Scientist: What surface of the target, VP5, does this nanobody cover? These are the sequences.

Target: MINGLYSIRDTKIGYQPPIALQSDGVACRAFREAMANKNQWPYTEDYEIWRVGQMDTETGMITACMPEYLMGGKDCAVE

Starting nanobody: QVQLVESGGGSVQAGGSLRLSCAASGTISIIRIVGWFRQAPGKEREGVAALAKVSGVRYYADSVKGRFTVSLDNAKNTVYLQMNSLKPEDTALYYCAAGKRVEPPKYIFKGYDYWGQGTQVTVSA

A model of the two together, with the target as the first chain:
């Protein structure tokens, strides 16, 4: 099974360690949930979620990719 | 590999509305972002609206915010641009475009790979 590797990028600091998730859609959902947690992620305008690679869950092989932007914290509007 | 065909252009008086359609065919699974662009005579082509397919996030040029809405019907592989409260300065040839990557918002209207022929929109005072 191939999972994507996703990193939250702080535009002021850099990329966080990536995590493996099933798809870009799952990553966007998880990111929206994370941006709702201001205690852990207080600078939402500075955060973005990027796909940076993939992981084969059977072999553990990781393959890098050119980082691909998915969405930003400012796209997680409060209403 | 991807074909885009616009329709729905025409003439309308200021304050009126039009809806543009863009039918996509071919290898559409590789498309990550869809967008609308426009070019008025003597001006450079400019981005109007975009929709990132996976995140569902929509982007708009400041000049059209609150008046235009981009949407996607996945079942029909058709992108729409609903244009309300039209102004004479909206007169342009409107292009549908699609890209294989989403760029950060500063560059959201850059790097589109596939383009339609365009459909004319004319708004009279």
């Amino acid at each position: 099974m191939i999972n994507g590797l996703y990193s939250i990028r702080d535009t002021k600091i850099g990329y966080q360690p990536p995590i493996a998730l099933q798809s870009d859609g799952v990553a966007c959902r998880a990111f929206r949930e994370a941006m709702a947690n201001k205690n852990q992620w207080p600078y939402t305008e500075d955060y973005e979620i990027w796909r940076v690679g993939q992981m084969d869950t059977e072999t553990g092989m990781i393959t890098a990719c050119m980082p691909e932007y998915l969405m930003g914290g400012k796209d997680c509007a409060v209403e | 590999q991807v074909q885009l065909v616009e329709s729905g252009g025409g003439s309308v008086q200021a304050g009126g509305s039009l809806r543009l359609s863009c039918a996509a065919s071919g290898t559409i699974s590789i498309i990550r972002i869809v967008g609308w662009f426009r070019q008025a005579p003597g001006k450079e082509r400019e981005g109007v609206a975009a929709l990132a397919k996976v995140s569902g996030v929509r982007y708009y040029a400041d000049s059209v915010k609150g008046r235009f809405t981009v949407s996607l019907d996945n079942a029909k592989n058709t992108v729409y641009l609903q244009m309300n409260s039209l102004k004479p300065e909206d007169t342009a040839l409107y292009y549908c475009a699609a890209g294989k990557r989403v760029e950060p918002p500063k560059y959201i209207f850059k790097g589109y790979d596939y383009w339609g022929q365009g459909t004319q929109v004319t708004v009279s005072a």

Colleague: It covers a patch of helix and strand. Numbering each chain sequentially, CDR2 lies against target D24, R32, M71 and D75, while CDR3 meets target W50 and the stretch from M66 to Y69. All structures and binding effects here are computed, not measured.

Scientist: What do S55V and V57Y do in CDR2?

Colleague: The variant is expected to be a much weaker binder. Binder S55 originally touches target M71 and makes a backbone hydrogen bond to target R32, while binder V57 rests on target M71 and D75. The larger replacements may crowd this spot, but no reliable pose emerges.

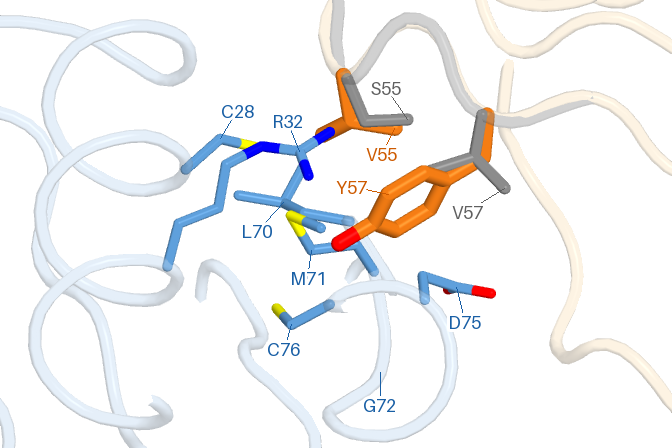
S55V and V57Y overlaid on the earlier pose near target R32, M71 and D75, with old side chains gray, new ones orange and target residues blue. Only one of the repeated predictions is pictured each time, with dashes for its possible hydrogen bonds; the text counts only contacts that most of the models share.

Scientist: And V54L with S55D?

Colleague: That pair is predicted to be very harmful. Binder V54 sits against target D24, so aspartate next door might bring like charges together, though the placement is too uncertain to tell.

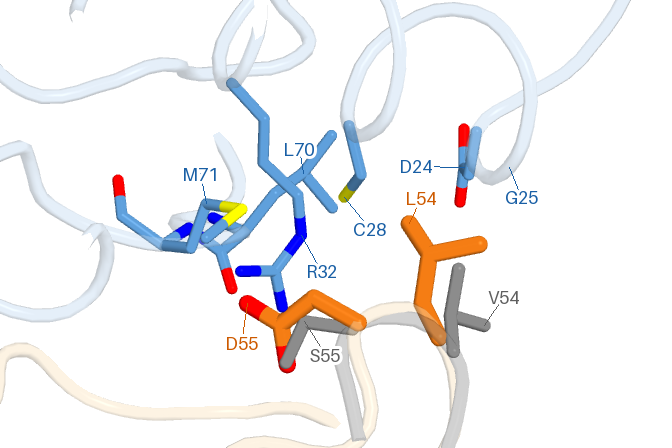
V54L and S55D overlaid on the earlier pose near target D24, C28 and R32.

Scientist: What about S55R, with P104V in CDR3?

Colleague: It is a far poorer predicted binder, without a dependable pose. Arginine could repel target R32, and valine removes a rigid proline that lies against target W50 and Y69.

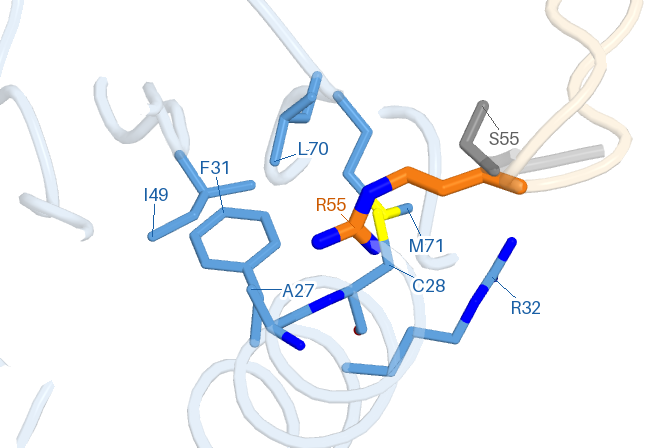
S55R overlaid on the earlier pose near target C28, R32 and M71.

Scientist: How about I33V in CDR1 with E103R in CDR3?

Colleague: Together they are predicted to be harmless, but no improvement. Binder position 33 has no consistent target contact, and 103 only grazes target Y69 with either charge. The starting design stays.

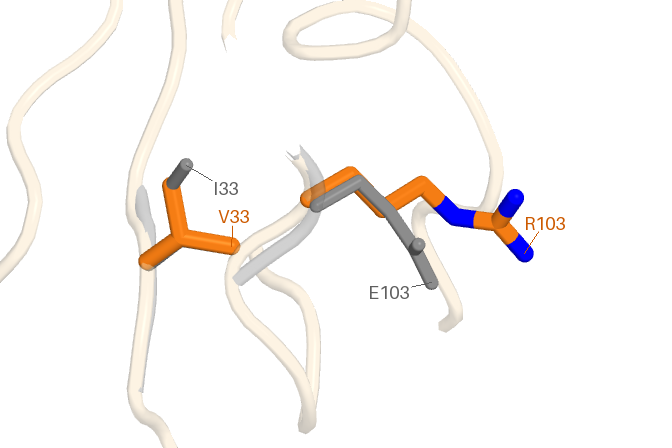
I33V and E103R, with no target residue close enough to draw.

Scientist: And E103L with P105L?

Colleague: We expect a weaker binder. Losing the proline at 105, which rests on target Y69, might loosen the loop, but the new contacts are uncertain.

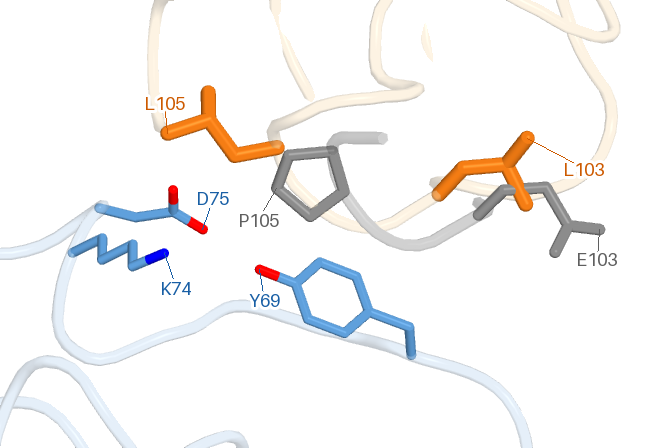
E103L and P105L near target Y69, K74 and D75.

Scientist: What happens with P105R and K106D?

Colleague: This is a better predicted binder and becomes the best design so far. Binder 105 trades target Y69 for contact with K74 and a salt bridge to D75, pairing opposite charges. Binder Y59 also gains packing and a hydrogen bond with target D75. Position 106 has no stable contact before or after, though its contribution cannot be separated.

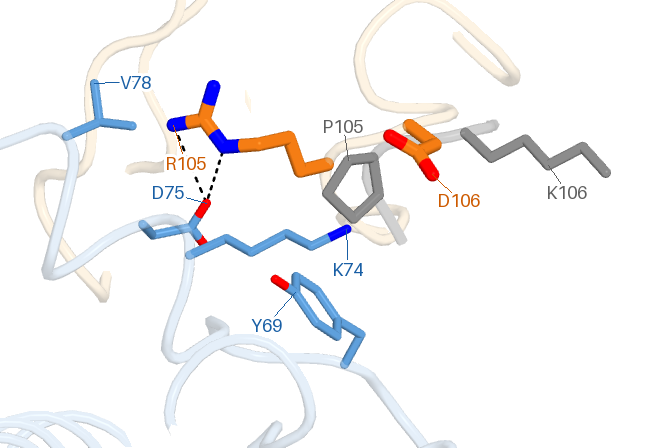
P105R and K106D near target Y69, K74, D75 and V78.

Scientist: On that background, what do V54L and S55Y do?

Colleague: They are predicted to be very harmful, leaving no trustworthy pose. Both add bulk where the binder meets target D24, R32 and M71, so crowding is plausible.

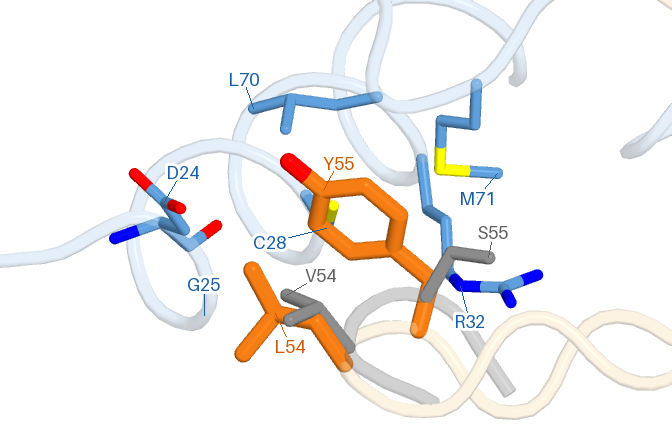
V54L and S55Y overlaid on the earlier pose near target D24, R32 and M71.

Scientist: And S55T with Y59N?

Colleague: Expect a much weaker binder, with uncertain placement. Threonine adds only a methyl group beside target M71, but asparagine may also fall short of target D75, which the tyrosine reaches.

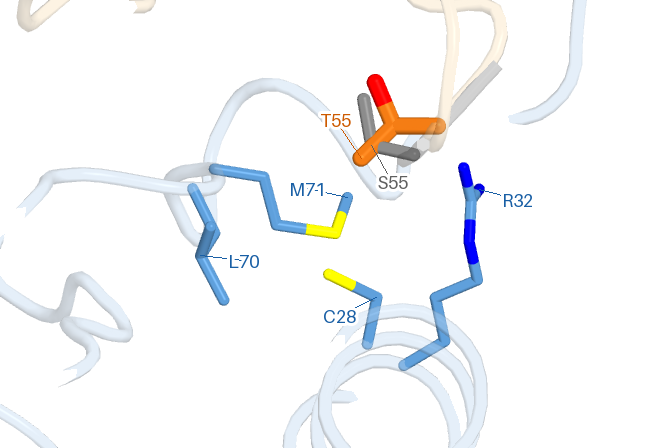
S55T near target C28, R32 and M71.

Scientist: What about S55D with D106S?

Colleague: This too is a far poorer predicted binder, with no settled pose. Since binder D106 has no regular contact in the best design so far, suspicion falls on replacing the serine beside target R32 and M71.

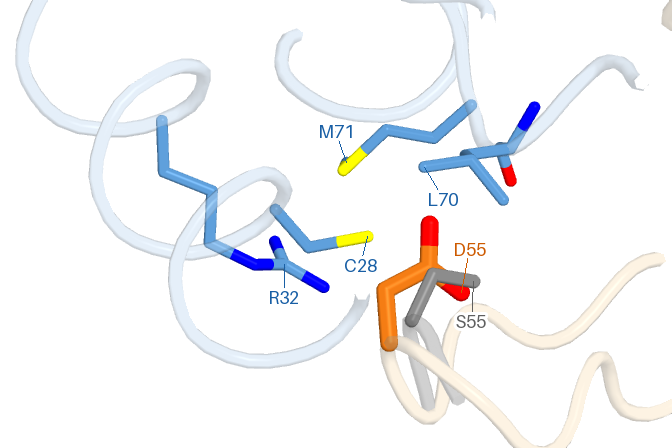
S55D overlaid on the earlier pose near target C28, R32 and M71.

Scientist: How do V54F and V57I fare?

Colleague: The pair is predicted to be very harmful. The valines touch target D24 and D75 respectively, and larger hydrophobic groups may fit poorly beside those acids. No reliable pose confirms this.

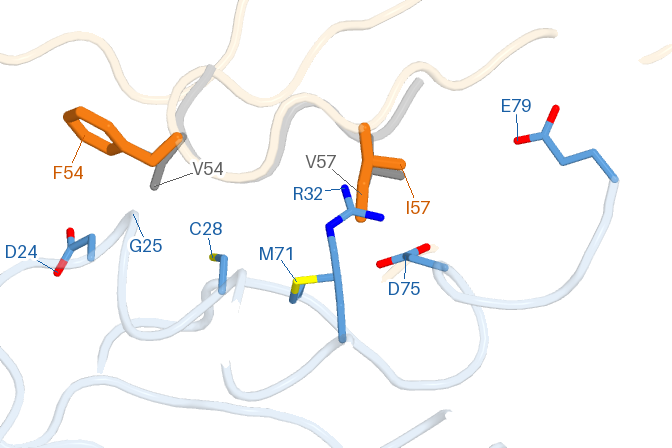
V54F and V57I near target D24, M71 and D75.

Scientist: And R101Y with R105Y in CDR3?

Colleague: That variant is expected to be a weaker binder. Binder 101 still touches target E68 but loses its hydrogen bond to the P67 backbone. Y105 lies against target K74 and V78, without the D75 salt bridge. Binder D106 gains a bridge to target K74, apparently not enough to compensate.

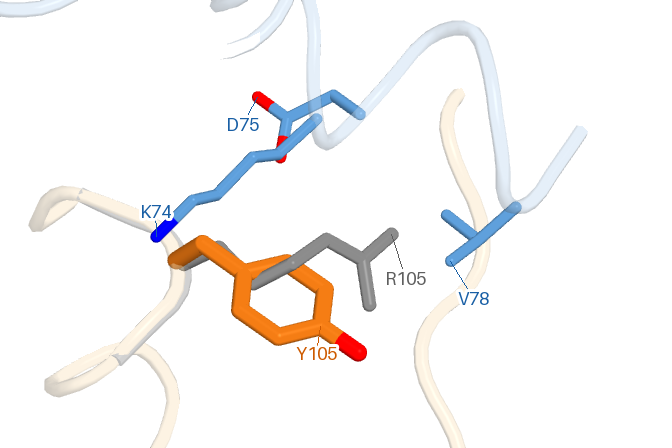
R105Y near target K74, D75 and V78.

Scientist: What about R101T with P104D?

Colleague: Predicted binding is much weaker, and the pose is unresolved. Threonine may not reach target P67 and E68 as arginine does, while aspartate puts a charge where proline meets the rings of target W50 and Y69.

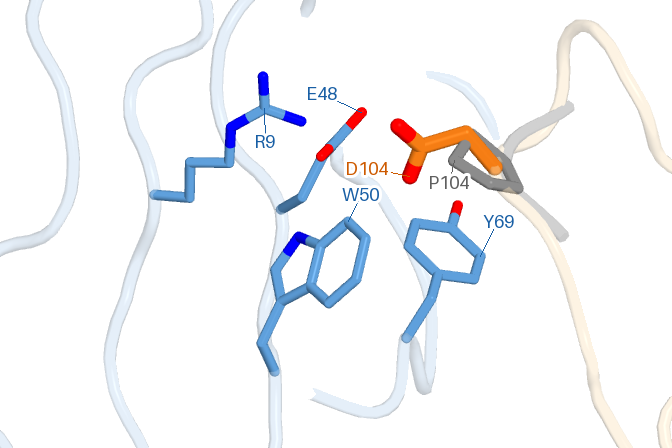
P104D overlaid on the earlier pose near target E48, W50 and Y69.

Scientist: And S55K with P104S?

Colleague: They make a far poorer predicted binder, with no dependable placement. Lysine may be too long for the site beside target R32, and serine offers target W50 and Y69 less nonpolar surface.

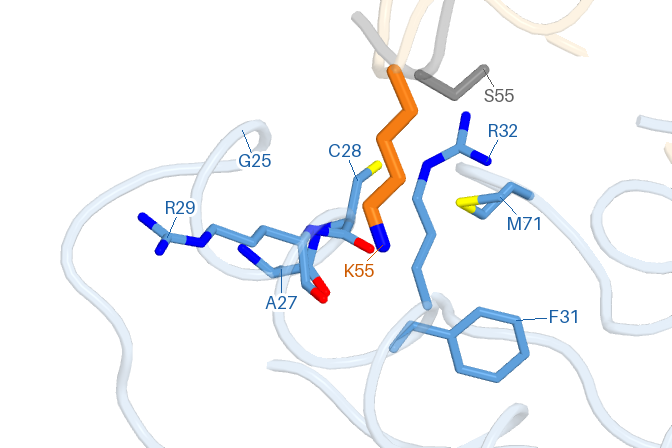
S55K overlaid on the earlier pose near target C28, R32 and M71.

Scientist: What do R32K in the binder's CDR1 and Y59M do?

Colleague: They are predicted to be helpful, and both are carried forward. The contacts do not clearly explain why. Binder R32 only brushes target E68, whereas K32 sits near the like-charged target R51. M59 gives up the tyrosine's contacts with target D75, and binder P104 loses target W50. In return, binder S55 gains target C28, and binder D106 forms a salt bridge with target K74.

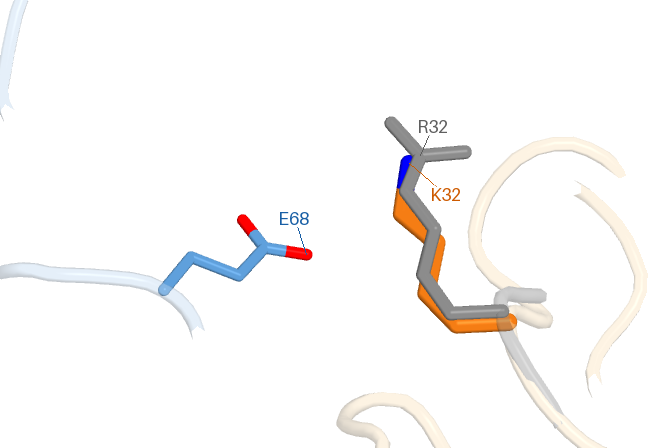
The binder's R32K mutation near target E68.

Scientist: And G56N with M59K in CDR2?

Colleague: This is expected to be a stronger binder, making it the best design so far. Binder 56 only skims target R32 before and after, and 59 has no lasting contact either way. Binder R105 gains packing against target D75, so the benefit may be indirect.

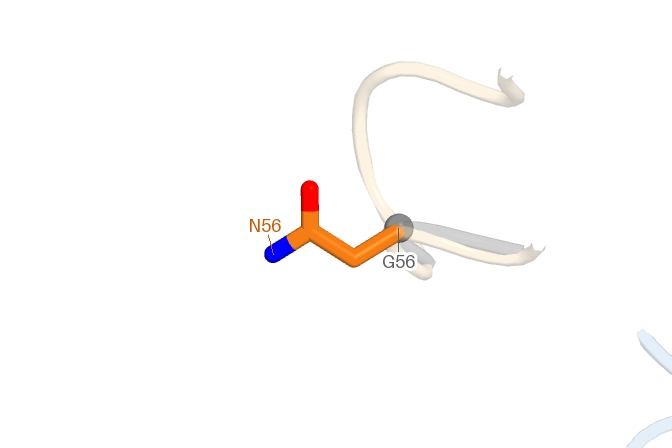
G56N, with no target residue close enough to draw.

Scientist: How about V54N with R105F?

Colleague: The combination is predicted to be very harmful. Binder N54 stays against target D24 and adds a hydrogen bond. F105 keeps touching target K74 and D75 and adds V78, but cannot form the salt bridge. As with tyrosine, losing that charge pair is a plausible cost.

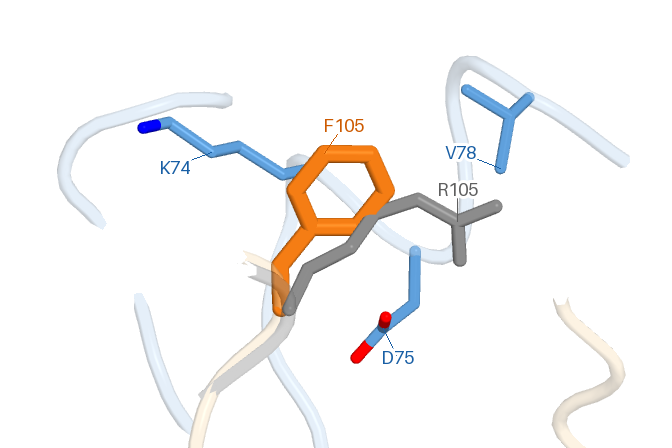
R105F near target K74, D75 and V78.

Scientist: And S55E with P104E?

Colleague: We expect a much weaker binder, again without a reliable pose. Long, charged side chains probably suit neither the serine's place against target C28 and M71 nor the proline's against target Y69.

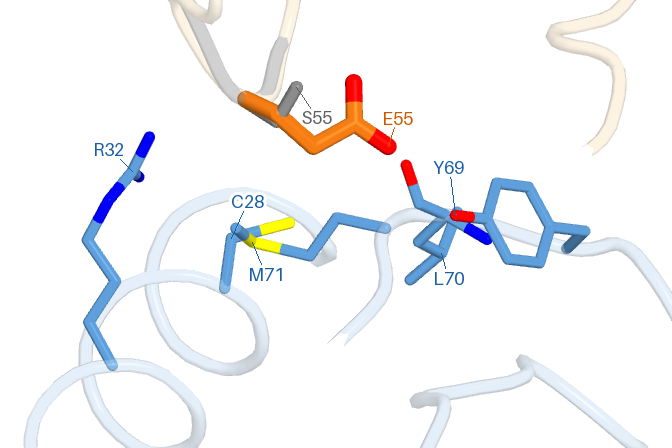
S55E overlaid on the earlier pose near target C28, R32 and M71.

Scientist: Which design is best overall?

Colleague: The one carrying R32K, G56N, Y59K, P105R and K106D. It is a far better predicted binder than the start, and its interface is modelled with confidence.

Final nanobody: QVQLVESGGGSVQAGGSLRLSCAASGTISIIKIVGWFRQAPGKEREGVAALAKVSNVRKYADSVKGRFTVSLDNAKNTVYLQMNSLKPEDTALYYCAAGKRVEPRDYIFKGYDYWGQGTQVTVSA

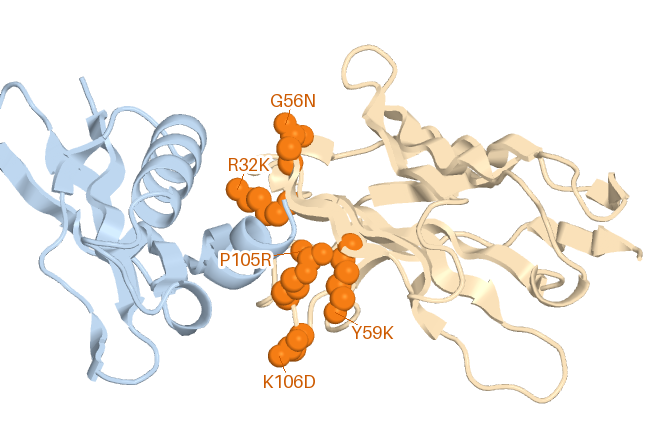
The final complex, with the target pale blue, the binder pale orange and side chains that differ from the start as orange spheres.

Scientist: So what does this target want from a binder?

Colleague: The predictions favor small side chains in CDR2: V54 against target D24, S55 against target C28 and M71 with its backbone bonded to target R32, and V57 against target M71 and D75. In CDR3, they favor nonpolar V102 and P104 on target Y69, then complementary charges, with binder R105 pairing with target D75 and binder D106 with target K74.

They argue against enlarging 54 or 57, replacing S55 or P104, and putting an aromatic ring at 105. Every variant changes two residues, so these preferences are inferences. The pattern is most consistent at binder S55, where every variant with a replacement, even threonine, is predicted to bind far more weakly.